# Nanobody variants against elephant chromosome 7 open reading frame 50

The target is chromosome 7 open reading frame 50 from Elephantidae, possibly one domain of it: APSLSPGEQRTLERKLKKERKKEEKQRLREAGSQPAPQTPATPTPVPSGATLALDYLCSWAQKHQDWKFQKTRQTWLLVNMYDSDKVPDEHFPTLLAYLEGLKGQARELTVQKAEARMQALDEAGAGNPDPLLLGQVQRVRQVLQLLS

The starting nanobody, numbered sequentially along its chain: QVQLVESGGGVVQPGRSLRLSCAASGSISSIEVIGWYRQAPGKQRELVASILSSSGRTNYADSVKGRFTISRDNSKNTMYLQMNSLKPEDTAVYYCYALEFDDSLERLVKLGKYWGQGTQVTVSS

Modelled complex:
């Protein structure tokens, strides 16, 4: 007779998956802050959401056989791609290459949001633009040129 | 919705200091840039200083560099402009300013532009 119920195994697997998803969400919240490399002895057991998303992007670009689509990582990149403090300039060409492969609704939404952001940046900077926003303008232009 | 309330303006002699405050209310966590513009009589409104919410990077107009300092107290949702070594040319109405890009995966980006009502700074003997 079987010593372990299939329903108990399924429940355990779901519980472990929920714990991993909760931990991943915690890392994404922490990625919204800038890490300060001031104390190398300070324990940092959880990688930042920025680190996880940029690793996802780099693994994709290197064609790692273990690479898998992760909506959480893609969402982070799409939300943060116009901020050079979160997605550094050195990674932006790779991100553009990733965006070129978007299909369906994700691509269409990305274009529509880029168009809306360009309009908002134009309105915000009319007559006297804030230099802090110029990097975003350049990135939005590149996204629109790529995908439109 | 964000509301901005300025305070700290007044009349001072050249060489003195003032500190302007801008208290923000509402959903301020989504603001990307907050800062100060000023408008002197007969002139266009000009950017004085701003701070990027995500990184804390700042920008200053050349005319105020080294004299003005922008800072933010997140615990009070308040931004400050410390204005030292004031000159008659600094006389203007100073406006607190915020940009919010409301961006979610389910809807398009919308610009929120918020201005305070302005506070008068007059530098004269």

All structures and binding outcomes here are computer predictions, not measurements.

1. Thr58→Asp/Phe101→Leu/Leu111→Ser left predicted affinity about unchanged, so the starting nanobody remained the reference. In CDR3, Phe101 had packed against target Ala120 and Leu121, which leucine only grazed. Ser111 kept target Ala120 but lost Glu123 and Ala124, while CDR2 position 58 stayed peripheral. New packing by binder Leu99 and Leu105 may have offset the losses.

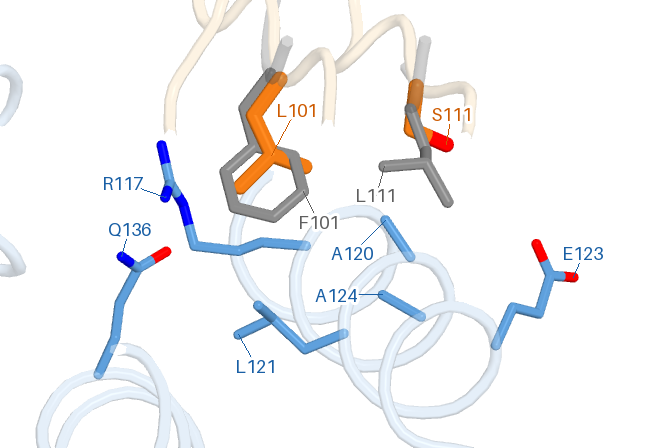
Phe101→Leu and Leu111→Ser near target Ala120, Leu121 and Ala124, with old side chains gray, new ones orange and target residues blue. In every panel, a dashed line is a polar contact in that particular model; some don't hold up in repeat predictions, and the text doesn't count them.

2. Leu105→Gly/Leu111→Ala/Gly112→Asp, all in CDR3, was predicted to be tolerated, without displacing the reference. In a shifted pose, position 105 traded packing on target Thr75 for a backbone hydrogen bond to target Lys113. Ala111 packed only on target Ala116, and Asp112 found no steady partner. Binder Asp103 lost its salt bridge to target Arg117 as Glu106 gained one to target Lys71, plausibly an even exchange.

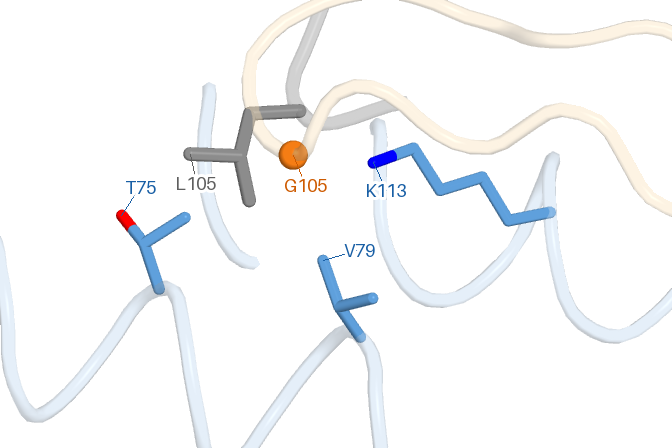
Leu105→Gly near target Thr75, Val79 and Lys113, with the old binder laid onto the new pose.

3. Ser54→Phe/Tyr97→Lys was predicted to be severely damaging and was discarded. No reliable binding arrangement emerged. Phenylalanine could not reproduce the hydrogen bond from CDR2 Ser54 to target Asp83. Tyr97, at the base of CDR3, had no steady target contact, so any harm there may have been structural.

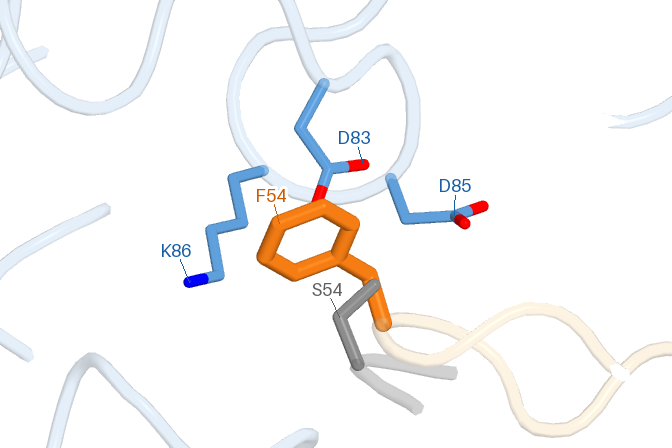
Ser54→Phe near target Asp83, Asp85 and Lys86, with the variant laid onto the earlier pose.

4. The Leu52→Phe/Ser54→Phe/Leu108→Thr variant was predicted to bind worse, and the reference stayed. Both CDR2 phenylalanines packed on target Asp85, but the Ser54 hydrogen bond to target Asp83 was gone, and the shifted pose brought binder Glu32 near that like-charged residue. Thr108 retained little of leucine's packing on target Gln112, Lys113 and Ala116. The added aromatic contact apparently did not compensate.

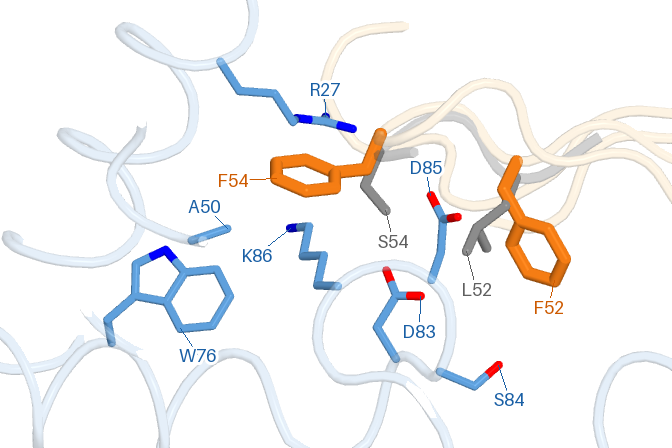
Ser54→Phe and Leu52→Phe near target Asp83, Asp85 and Lys86, with the old binder laid onto the new pose.

5. With Ser50→Tyr/Ser54→Thr, predicted affinity decreased sharply, and neither substitution was kept. These CDR2 serines had hydrogen-bonded to target Asp130 and Asp83, respectively. Both replacements retained a hydroxyl, yet the variant could not be placed with confidence, suggesting that size or shape mattered too.

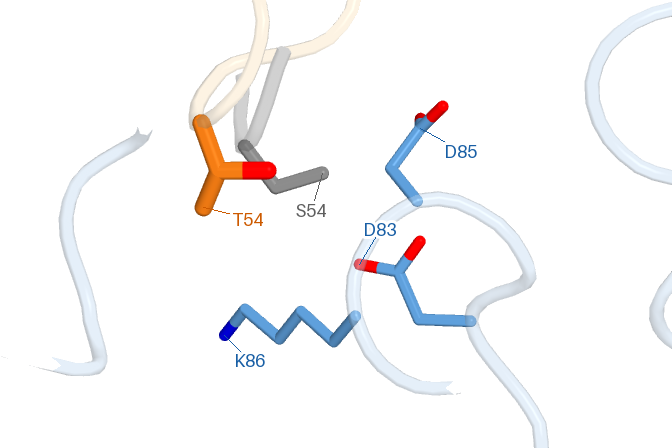
Ser54→Thr near target Asp83 and Asp85, with the variant laid onto the earlier pose.

6. Ser50→Val/Arg57→Leu/Asn59→Arg was computed to be highly unfavorable and was dropped. It removed the hydroxyl that bonded to target Asp130 and the charge that paired with target Asp85. It also put a long, charged side chain where asparagine had packed on target Pro131 and Leu132. Without a dependable pose, these CDR2 effects could not be separated.

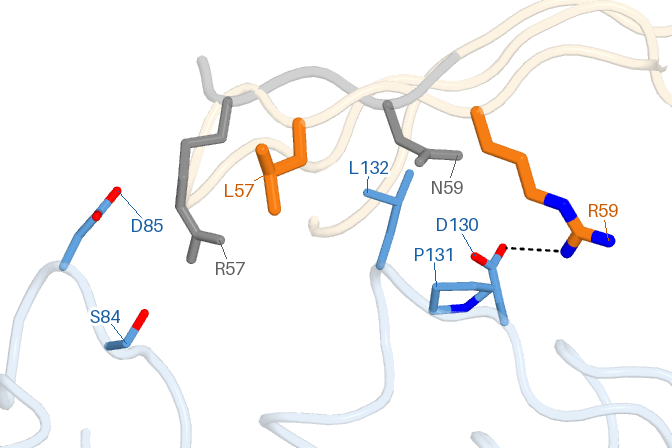
Asn59→Arg and Arg57→Leu near target Asp85, Pro131 and Leu132.

7. For Val33→Arg/Arg57→Ile/Phe101→Leu, predicted binding was far worse, leaving the reference in place. No convincing complex formed. Leu101 had been tolerated in variant 1, so the likelier causes were the lost salt bridge from Arg57 to target Asp85, or a charge where CDR1 Val33 had packed on hydrophobic target Leu133.

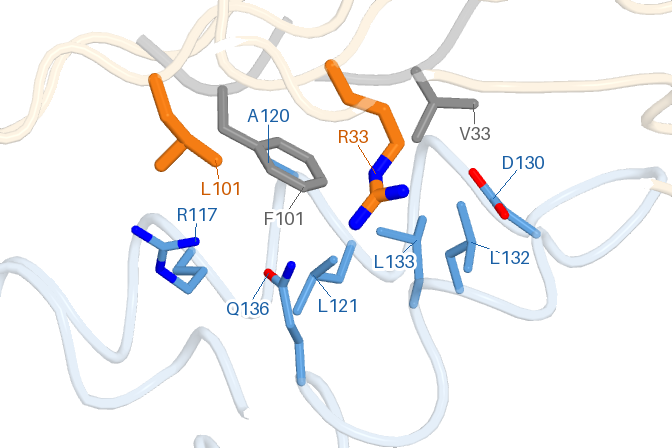
Phe101→Leu and Val33→Arg near target Ala120, Leu121 and Leu133.

8. Leu108→Thr/Lys113→Arg in CDR3 was computed to be neutral and was not adopted. Thr108 again gave up most of leucine's packing. Binder Arg113 replaced a hydrogen bond to the backbone of target Glu123 with a salt bridge to its side chain, while binder Asp103 lost its salt bridge to target Lys113. The changes seemed to cancel.

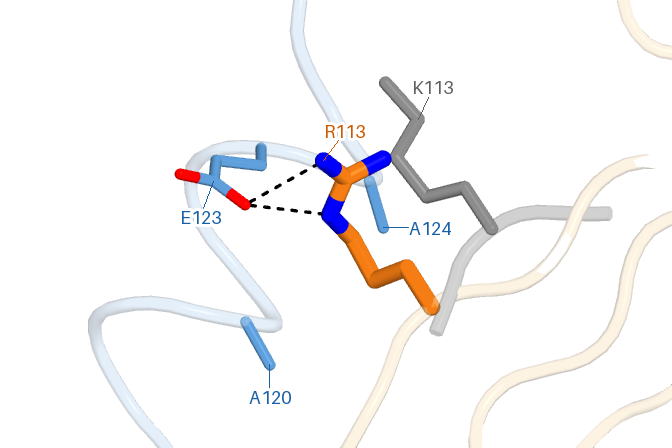
Binder Lys113→Arg near target Ala120, Glu123 and Ala124.

9. Val33→Tyr/Thr58→Arg/Val109→Phe was predicted to be advantageous and became the reference. Tyr33 kept valine's packing on target Leu133 and added packing and a hydrogen bond to target Asp130, a good use of a ring bearing a hydroxyl. Phe109 lay against target Leu109, Lys113 and Ala116, where valine had met Ala116 and Arg117. Arg58 remained peripheral. As the pose shifted, binder Asn59 also bonded to target Asp130, Tyr97 reached target Ala124, and Ser55 left target Asp85. The aromatic residues were plausible contributors, though neither was tested alone.

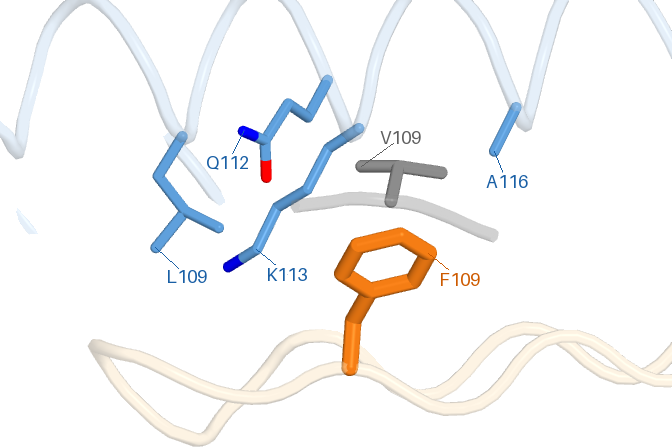
Val109→Phe near target Leu109, Lys113 and Ala116, with the old binder laid onto the new pose.

10. Predicted affinity decreased with Tyr33→Leu/Arg107→Val, so variant 9 remained the reference. Leu33 packed on target Leu132 and Leu133 but could not hydrogen-bond to Asp130, and CDR3 Val107 lost arginine's bond to target Gln105. The pose moved, also breaking the links from binder Asn59 to target Asp130 and from binder Glu32 to target Arg117. Hydrophobic contact seemed a poor replacement for these polar interactions.

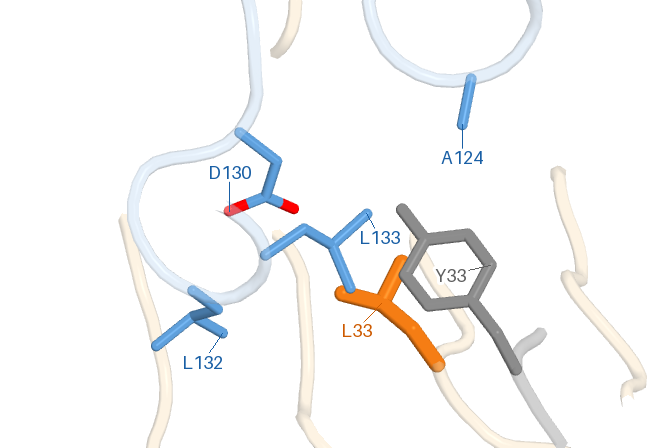
Tyr33→Leu near target Asp130, Leu132 and Leu133.

11. Ser104→Gln/Leu105→Gly/Leu108→Phe was computed to be favorable and was carried forward as the reference. Gly105 kept the backbone hydrogen bond to target Lys113 while shedding leucine's packing on target Leu16 and Glu19. Gln104 only brushed target Val79, and Phe108 had no steady contact, whereas Leu108 had packed on target Leu12. These contacts did not explain the gain. It may have come from the shifted pose, in which binder Asp103 formed a salt bridge with target Lys113, although Arg107 lost its bond to target Gln105.

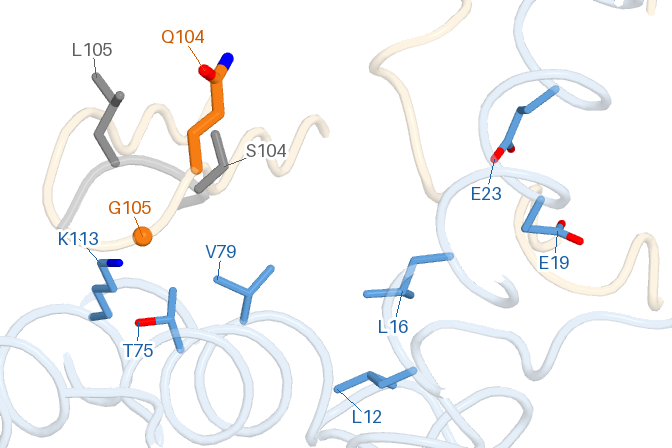
Leu105→Gly and Ser104→Gln near target Leu16, Glu19, Val79 and Lys113.

12. The Tyr97→Asp/Leu99→Ile/Phe101→Leu variant was predicted to bind much worse and was set aside. These CDR3 positions had packed on target Ala124, Ala120 and Arg117, respectively, along one helix. Afterward, only a faint contact between Ile99 and target Leu133 remained. The pose changed, and binder Asp103 lost target Val79 and Lys113. Stripping several neighboring contacts at once probably unseated the loop.

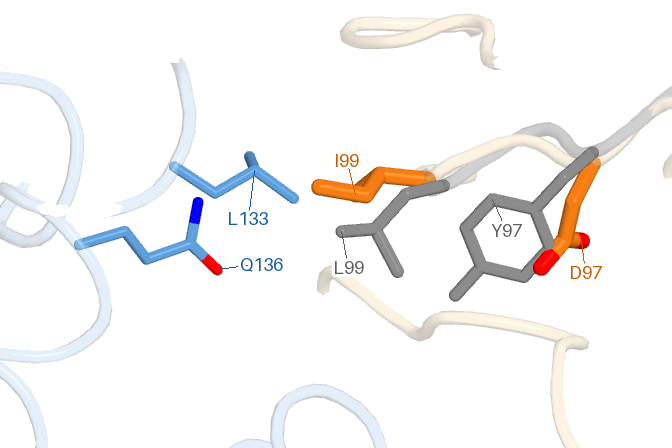
Leu99→Ile and Tyr97→Asp with target Leu133 and Gln136, the old binder laid onto the new pose.

13. Ser50→Gly/Phe109→Leu was predicted to be tolerated, with no gain, so variant 11 stayed the reference. Gly50 lost the hydrogen bond to target Asp130, and binder Leu109 lost phenylalanine's packing on target Lys113 and Ala116. Binder Ser54 and Ser55 regained bonds to target Asp83 and Asp85, perhaps compensating. Alongside variants 5 and 6, this suggested that smallness at position 50 mattered more than the hydroxyl.

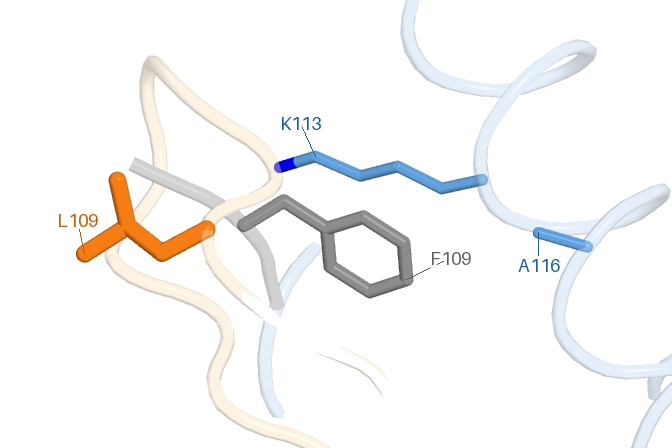
Phe109→Leu near target Lys113 and Ala116.

14. Tyr33→Arg/Glu106→Gly/Phe109→Ala was computed to be strongly unfavorable and was rejected. No trustworthy pose was found. The substitutions removed the ring lying on target Asp130 and Leu133, the salt bridge from Glu106 to target Lys71, and the packing on target Lys113 and Ala116. Arginine might have paired with Asp130, but as in variant 7, it accompanied a large predicted loss.

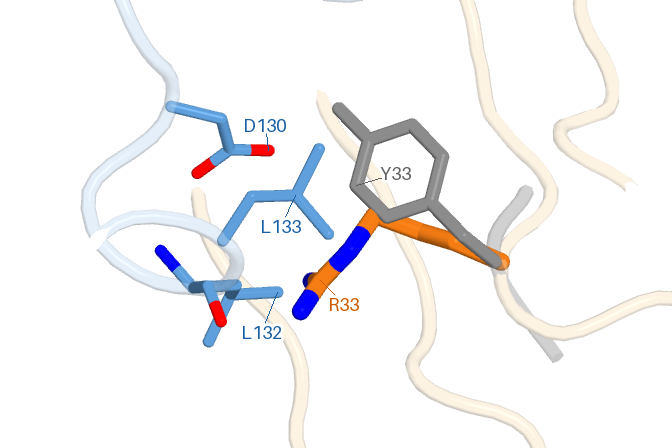
Tyr33→Arg near target Asp130 and Leu133, with the variant laid onto the earlier pose.

15. Predicted affinity increased with Phe101→Met/Leu111→Ile, which became the reference. Met101 kept phenylalanine's contact with target Arg117 and also reached Leu121. Ile111 added target Arg117 to leucine's contacts with Ala116 and Ala120. In the shifted pose, binder Glu32 gained a hydrogen bond to target Gln136. Flexible methionine and branched isoleucine may together have fitted this largely nonpolar helix face more closely.

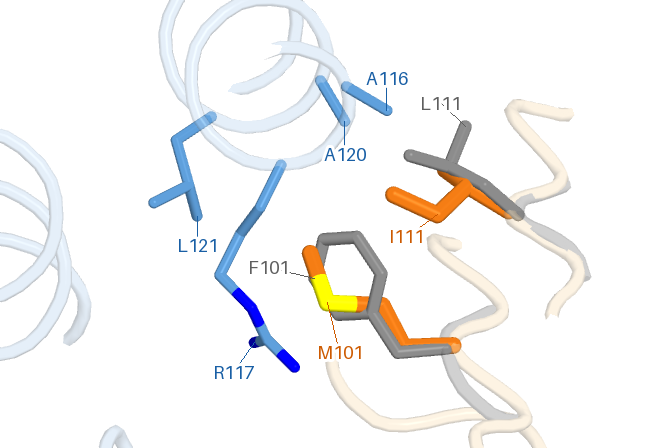
Leu111→Ile and Phe101→Met near target Ala116, Arg117, Ala120 and Leu121, with the old binder laid onto the new pose.

16. Tyr97→Pro/Gly105→Ile was predicted to be very damaging and was not retained. Pro97 lost tyrosine's packing on target Ala124, and Ile105 packed on target Lys113 in place of glycine's backbone hydrogen bond. The pose shifted, and binder Asp103 lost its salt bridge and packing. Proline may have distorted the base of CDR3, or branched isoleucine may have constrained the loop.

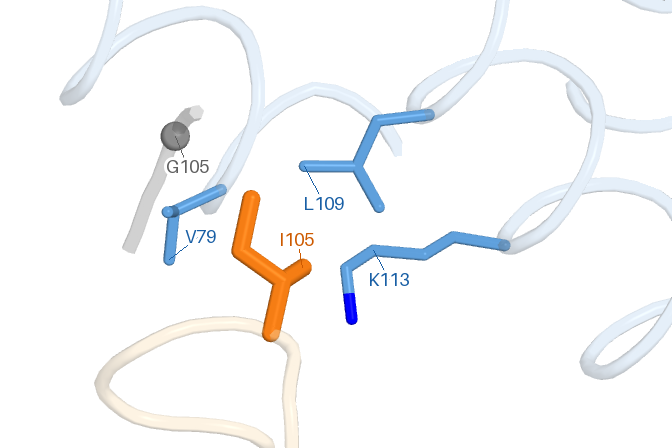
Gly105→Ile near target Val79, Leu109 and Lys113, with the old binder laid onto the new pose.

The best design was variant 15, which combined the substitutions of variants 9, 11 and 15. It had a confidently modelled interface and was predicted to bind far better than the starting nanobody: QVQLVESGGGVVQPGRSLRLSCAASGSISSIEYIGWYRQAPGKQRELVASILSSSGRRNYADSVKGRFTISRDNSKNTMYLQMNSLKPEDTAVYYCYALEMDDQGERFFKIGKYWGQGTQVTVSS

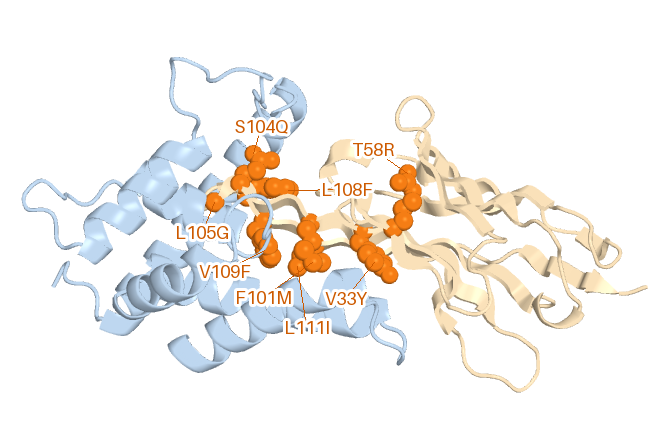
The final complex, with the target pale blue, the binder pale orange and side chains that differ from the start as orange spheres.

The predictions favor a binder that covers the target helix from Lys113 to Ala124 with nonpolar side chains, here Tyr97, Met101, Phe109 and Ile111, although leucine was tolerated at 109. Complementary charges surround that patch: binder Glu32 pairs with target Arg117, Asp103 with target Lys113, Glu106 with target Lys71, and binder Lys113 with target Glu123. Glycine at binder position 105 suits a contact made through the backbone.

At target Asp130 and the adjoining Pro131, Leu132 and Leu133, the predictions favor neutral hydrogen-bond donors combined with packing: tyrosine at binder position 33, a small residue at 50 and asparagine at 59. Binder positions 58, 104 and 108 made little contact in the best design.

The predictions argue against arginine at 33, enlarging Ser50 or Ser54, hydrophobic replacements for Arg57, and charge or proline in place of Tyr97. Every substitution was tested alongside others, so these preferences are inferences from combinations.